Designing a minibinder for ribosomal protein bL12c

The target is the eukaryotic large ribosomal subunit protein bL12c: MKITFLVLNGKFFKIYQVTEIIEKLKSITLLEATELVKQIEETFGVETSTAPMAAVNVTSSPAVEEKSSKEKGKDEQITFDLILQEVPSEDERSKRLTVFRIIRELTSLGLKESKELTNSLPKAIKESVSKSEAEEAKKQLESAGAKVAIQ

The starting binder has three helices and 90 residues: SNNDQDQEEIRLIVQQMFSDVVILFVIKAGRIMIRILRAEGAGDRRAERRAKRRLARLLRGFKRFLRRYAAAGLDAEERVIDDYRRELLQ

Predicted complex (target, then binder):
Amino acid sequence: MKITFLVLNGKFFKIYQVTEIIEKLKSITLLEATELVKQIEETFGVETSTAPMAAVNVTSSPAVEEKSSKEKGKDEQITFDLILQEVPSEDERSKRLTVFRIIRELTSLGLKESKELTNSLPKAIKESVSKSEAEEAKKQLESAGAKVAIQ
Amino acid sequence: SNNDQDQEEIRLIVQQMFSDVVILFVIKAGRIMIRILRAEGAGDRRAERRAKRRLARLLRGFKRFLRRYAAAGLDAEERVIDDYRRELLQ
């Protein structure tokens, strides 16, 4: 959506250009991203490789371990369960992406498994965590539009 | 309940995950480009050279990500994106 402007000619024009850039980036393709890198290299005179296609591609994916820190010796309720009750509807794709990202980070599940989990709500997605962990996760999920309970 | 509907949503989410990571990269690159331009305006050649080296390092990482993403099969695209997102956020 284009924005109508009424004030501060030069500054308003620059803000409009930035908004349009962000909108284009939301739909950027792999080919466009590759060309974007090439243009940045040329514009700023930066060399990133001796070959146009980056000839050597050696990577290792690090294992990701979520560390859980629990206070020991507390005698209040010291472990809590995080219950996911609702997720945003399919019409709210952006919110659903954010919720799925948070679920995947909290549970270490893949996207497919996280999607399947949302088909069987309400369901516990974290068990036996500290109150602060449960509240932080609840805040993240609720800010993305999910409905969450701590038990 | 239909597997086709679930697969279509998963594909759309992966596409959005890809674009989100590109946006994070652009934000980081943009901050470095501003440093380069400011160093140029101030005549500070040492700061300019340092910022250009940082930009080159970031671009190398992003090019590596694009290659891995292009080579990834459907089940691996999500992990490639997640790995690079974590790299950008550290």

The target site includes a largely hydrophobic stretch from Leu25 to Thr48 and a region where Leu97, Phe100 and Leu111 lie among arginines and lysines. None of these binders was made or assayed, so all structures and outcomes are computed. Each mutant is built on the incumbent, the best design so far. Substituted residues are the binder's, and those they touch are the target's.

With valine in place of Phe62, which rests on Ala33 and Val37, how does the mutant compare with the incumbent? It is predicted to outperform it and becomes the incumbent. Val62 keeps only Val37, while binder Phe25 gains that same partner. The smaller side chain may let its neighbours settle closer.

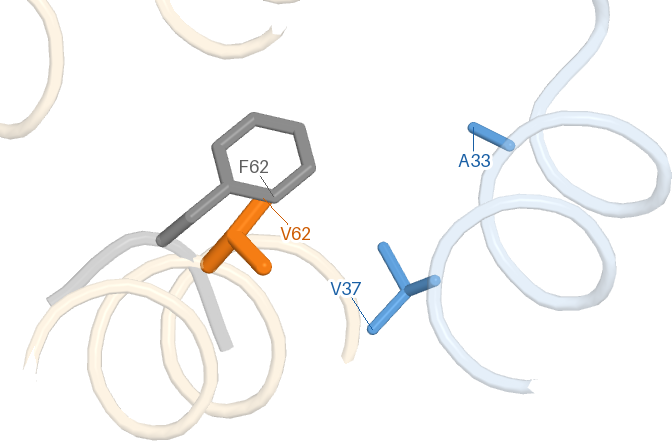
Valine in place of Phe62 near target Ala33 and Val37, with the old side chain gray, the new one orange and target residues blue. Dashes in these pictures mark polar contacts in a single prediction; a bond that most other predictions lack is treated as absent in the text.

Is binding stronger or weaker with tyrosine in place of Met17, which touches Leu97? Neither: predicted affinity is about equal, and the incumbent stays. Tyr17 lies against Leu97 and Arg101 and hydrogen-bonds to their backbones, yet these contacts bring no clear gain.

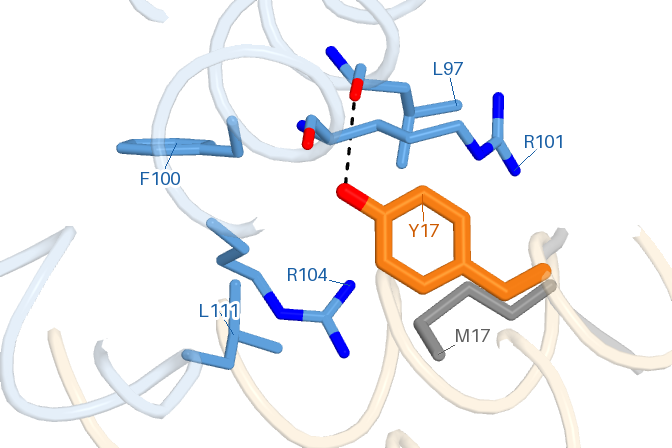
Tyrosine in place of Met17, with target Leu97, Arg101 and Arg104.

Methionine replaces Ile13, tyrosine Met17, and phenylalanine Tyr84. Ile13 touches Phe100 and Leu111, Met17 touches Leu97, and Tyr84 has no steady partner. Is this affinity-enhancing, reducing or neutral? It is strongly enhancing in the prediction, and all three substitutions enter the incumbent. Met13 adds Leu97, while Tyr17 makes its backbone hydrogen bonds and lies against Leu97, Arg104 and Leu111. Phe84 stays off the target. Since tyrosine alone was neutral, flexible methionine may help seat the ring, though Phe84 could also contribute.

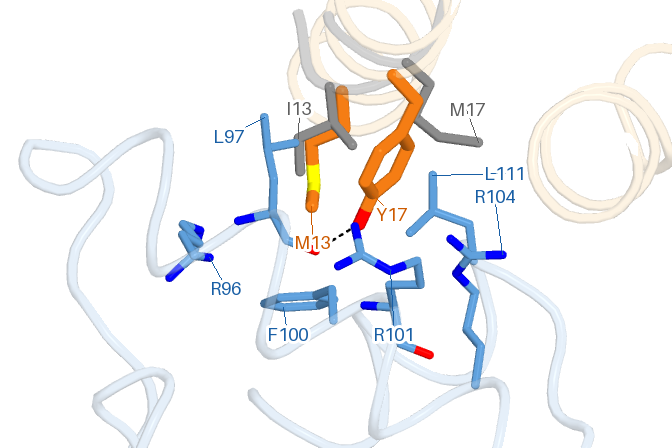
Methionine at 13 and tyrosine at 17, with target Leu97, Phe100, Arg104 and Leu111.

Aspartate replaces Glu9, valine Ile10, and leucine Glu78. Glu9 forms salt bridges with Arg96 and Lys115, Ile10 touches Leu111, Lys112 and Lys115, and Glu78 hydrogen-bonds to Leu111's backbone. How does this mutant compare? Its predicted affinity falls far short. Asp9 loses the bridges, Val10 keeps only Leu111, and Leu78 cannot make the hydrogen bond. Reach and polarity probably both matter here.

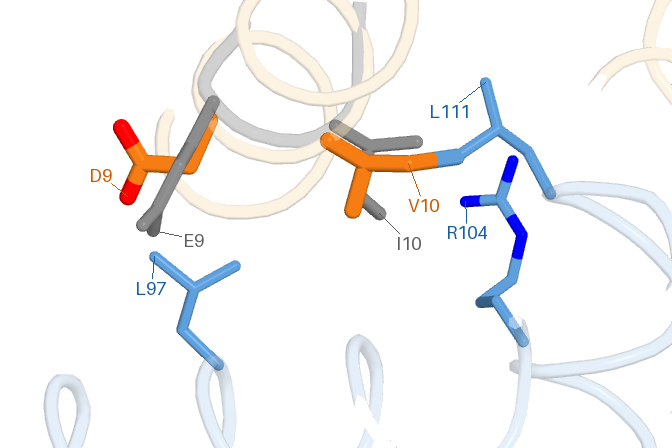
Aspartate at 9 and valine at 10, the old binder overlaid on the new pose, with target Leu97, Arg104 and Leu111.

Alanine replaces Asp6, serine Gln7, and methionine Lys52. Asp6 pairs with Lys115 and hydrogen-bonds to Asn119, Gln7 grazes Lys112, and Lys52 rests on Val46. Stronger or weaker? Weaker, by prediction. Met52 keeps Val46, but Ala6 and Ser7 have no lasting contact, making the lost aspartate a likely cause.

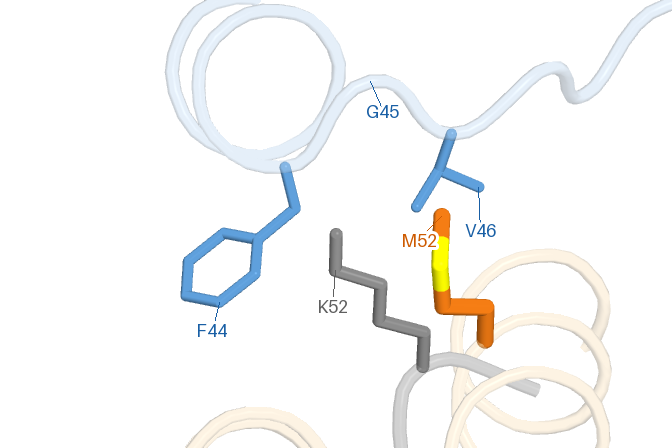
Methionine in place of Lys52, with target Phe44, Gly45 and Val46.

Methionine returns in place of Tyr17 and phenylalanine in place of Val62, while glutamate replaces Arg79. Tyr17 binds the backbone of Leu97 and Arg101, Val62 touches Val37, and Arg79 brushes Ser108. Which category fits? Strongly affinity-reducing, as modelled. Met17 only skims the target, Phe62 regains Ala33 as binder Phe25 loses Val37, and Glu79 has no partner. Undoing two earlier substitutions plausibly explains the drop.

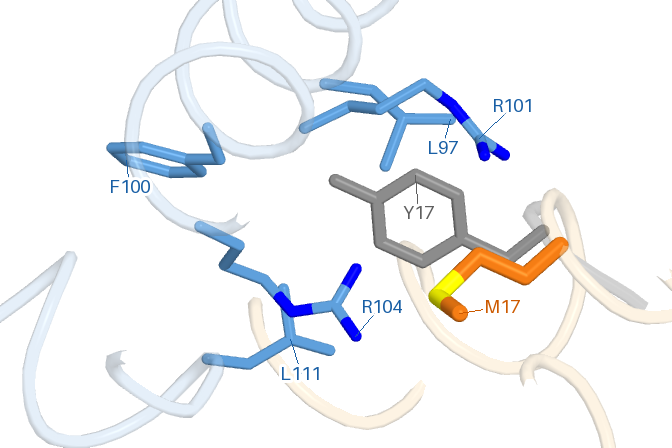
Methionine in place of Tyr17, with target Leu97, Arg101, Arg104 and Leu111.

Isoleucine replaces Met13, methionine Tyr17, and glutamate Asp82. The first two old residues share Leu97 and Leu111, and Asp82 pairs with Arg104. How does this fare against the incumbent? It is predicted to fall well below it. Ile13 loses Leu97 and Met17 retains only Leu97. Glu82 bridges both Arg101 and Arg104, which apparently cannot compensate for the thinner packing and lost hydrogen bonds.

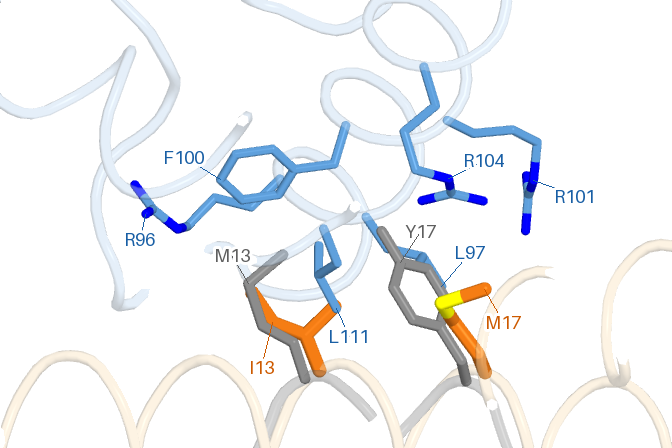
Isoleucine at 13 and methionine at 17, with target Leu97, Phe100 and Leu111.

Leucine replaces Met13, and isoleucine replaces both Val14 and Met33. Met13 touches Leu97, Phe100 and Leu111, Val14 grazes Leu111, and Met33 meets Phe44. Does binding strengthen or weaken? The modelled binding is much weaker. The new residues keep those partners, with Ile14 firmer on Leu111, though binder Ile36 loses Phe44. The contacts explain little; branched side chains may simply fit less well.

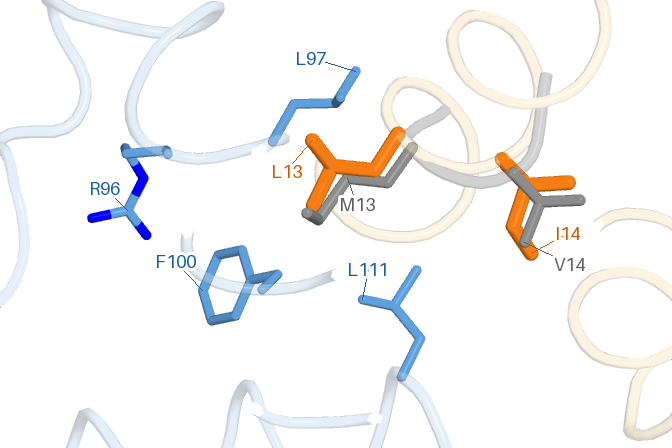
Leucine at 13 and isoleucine at 14, with target Leu97, Phe100 and Leu111.

Methionine replaces Phe18, leucine Ile36, and valine Ala56. Phe18 covers Ile28, Thr29, Leu30 and Ala33, Ile36 meets Phe44, and Ala56 lightly touches Val46 to Thr48. Enhancing, reducing or neutral? Computed affinity is sharply reduced. The pose shifts, with Val56 against Val46 but Met18 and Leu36 hardly reaching their partners. Loosened hydrophobic packing is a plausible cause.

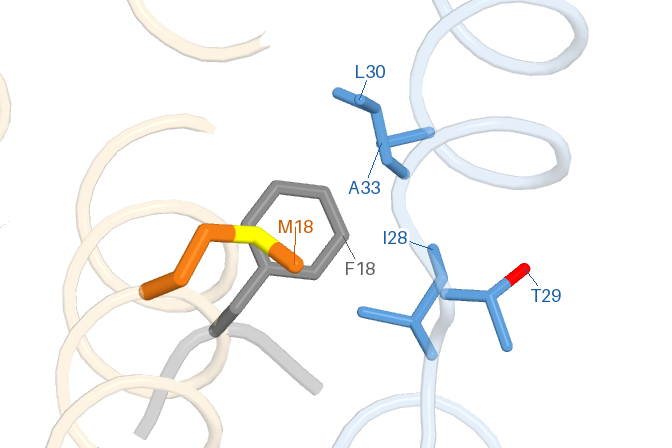
Methionine in place of Phe18, with target Ile28, Thr29, Leu30 and Ala33.

Glutamine replaces Glu9, phenylalanine Tyr17, and proline Lys63. Glu9 pairs with Arg96 and Lys115, Tyr17 binds target backbone, and Lys63 bonds with Glu41 and Thr48. How does the mutant measure up? It is predicted to fall far short, and its placement is too uncertain to read contacts. Two lost charges, a missing hydroxyl or a proline disrupting the second helix could each be responsible.

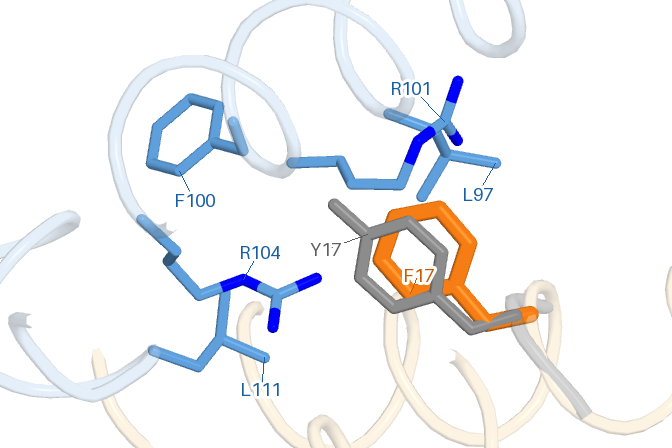
Phenylalanine in place of Tyr17, overlaid on the earlier design's pose, with target Leu97, Arg101 and Arg104.

Is binding stronger or weaker with alanine in place of Arg85, which lies against the likewise positive Arg101? Much weaker, the prediction says. Ala85 has no steady contact, binder Tyr17 loses its hydrogen bond to Leu97, and binder Ile10 leaves Leu111. Arginine's long side chain may support this region enough to outweigh any repulsion.

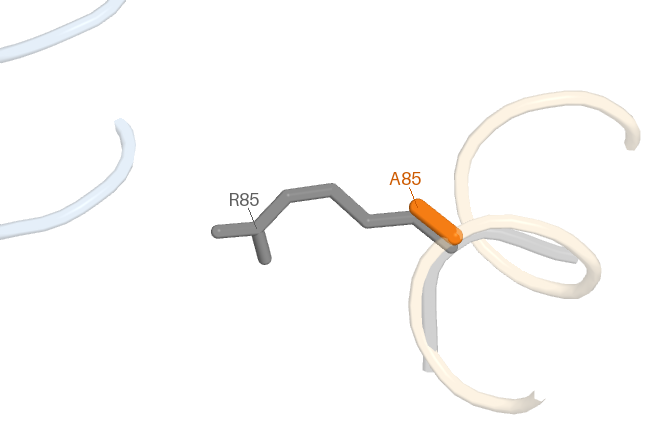
Alanine in place of Arg85, the old binder overlaid on the new pose, with no target residue near enough to draw.

Threonine replaces Asp6, phenylalanine Ile36, and isoleucine Arg67. Asp6 engages Lys115 and Asn119, Ile36 touches Phe44, and Arg67 has no steady partner. How would you classify this mutant? Affinity-reducing, as computed. Phe36 keeps Phe44, while Thr6 and Ile67 stay off the target. Both mutants lacking Asp6 decline, suggesting its charge matters, though neither isolates it.

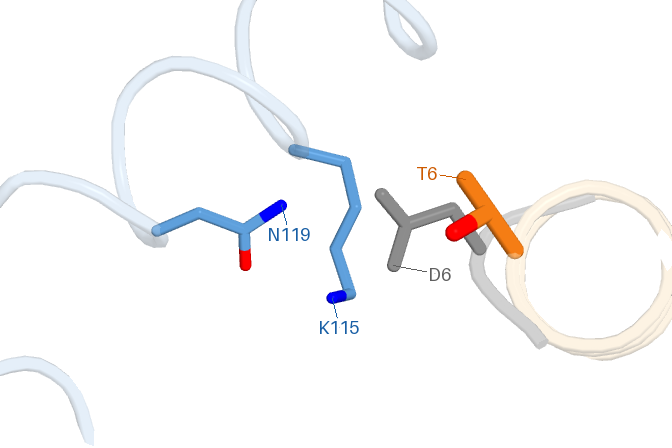
Threonine in place of Asp6, with target Lys115 and Asn119.

Phenylalanine replaces Met13, tyrosine Phe18, and serine Arg68. Met13 sits on Leu97, Phe100 and Leu111, Phe18 on Ile28 to Leu30 and Ala33, and Arg68 on no target residue. Where does this mutant stand? Far below the incumbent in predicted affinity. Phe13 adds Arg96, Tyr18 gives up Thr29 and Ala33 packing for a hydrogen bond to Thr29's backbone, and Ser68 touches nothing steadily. A rigid ring at 13 or a hydroxyl at 18 may suit these greasy patches poorly.

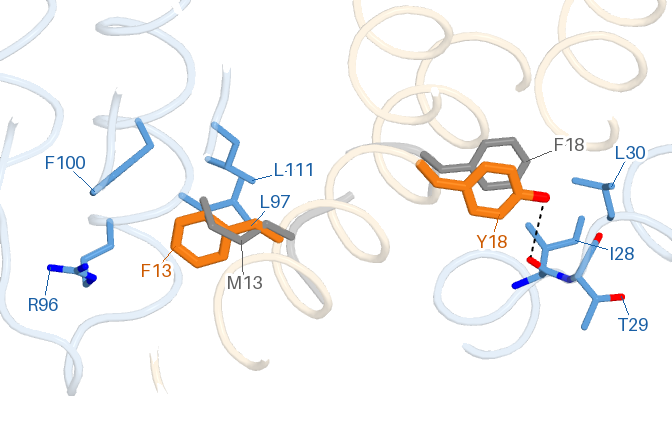
Phenylalanine at 13 and tyrosine at 18, with target Ile28, Thr29, Leu97 and Phe100.

Threonine replaces Arg60, histidine Arg79, and glutamine Arg85, arginines that touch Thr48, Ser108 (lightly) and Arg101 respectively. Stronger or weaker? Predicted binding is far weaker. Thr60 switches to Ser49, hydrogen-bonding to its backbone, His79 loses contact, and Gln85 only grazes Arg101. Given the alanine result, losing Arg85 could account for much of this.

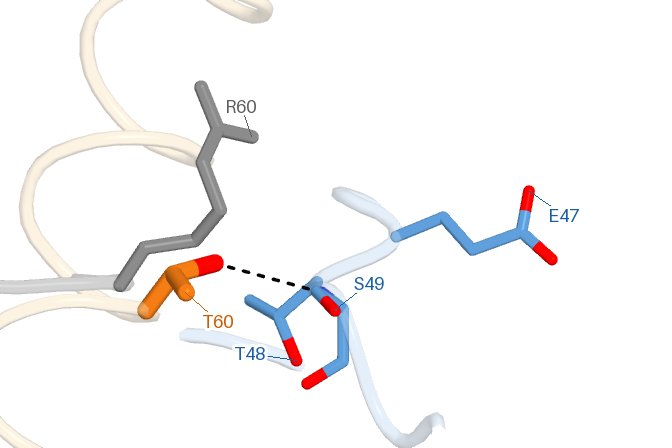
Threonine in place of Arg60, with target Glu47, Thr48 and Ser49.

Glutamate replaces Asp20, arginine Ile34, and proline Glu77. Asp20 just brushes Leu97, and the others have no steady partner. Is the effect enhancing, reducing or neutral? Enhancing, by prediction, and this mutant becomes the incumbent. Glu20 forms a salt bridge with Arg101, perhaps helped by its longer reach. Arg34 and Pro77 stay off the target but could act through the binder's fold.

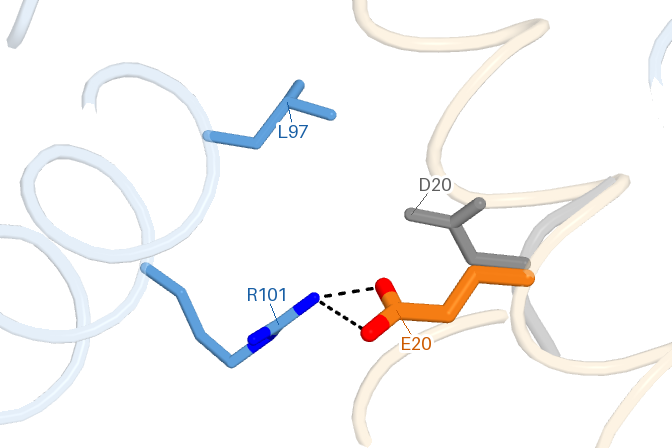
Glutamate in place of Asp20, with target Leu97 and Arg101.

The best design carries Met13, Tyr17, Glu20, Arg34, Val62, Pro77 and Phe84. It has a confidently modelled interface and is predicted to bind far better than the start: SNNDQDQEEIRLMVQQYFSEVVILFVIKAGRIMRRILRAEGAGDRRAERRAKRRLARLLRGVKRFLRRYAAAGLDAPERVIDDFRRELLQ

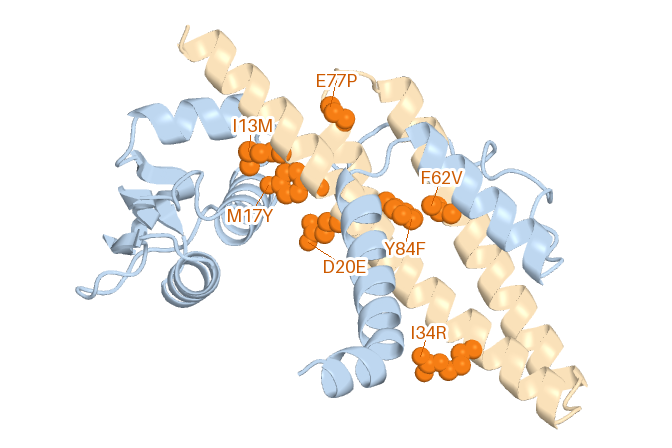
The final complex, with the target pale blue, the binder pale orange and the changed side chains as orange spheres.

For this target, the predictions favor flexible methionine at binder position 13 together with tyrosine at 17, covering target Leu97, Phe100 and Leu111 and bonding to nearby backbone. Along the hydrophobic stretch they favor phenylalanine at 18, small valine at 62, and nonpolar residues at 33 and 36 against target Phe44. Binder Asp6, Glu9, Glu20 and Asp82 complement the target's lysine and arginines, while binder Glu78 bonds to target backbone and Lys63 pairs with target Glu41. Arg85 is worth keeping despite the like charge beside it.

The predictions discourage trimming position 85, restoring the ring at 62, removing the acids at 6 and 9, replacing Met13, Tyr17 or Phe18, and putting proline at 63. Only the preferences for Val62 and Arg85 rest on single substitutions; the others are inferred from combined changes and modelled contacts.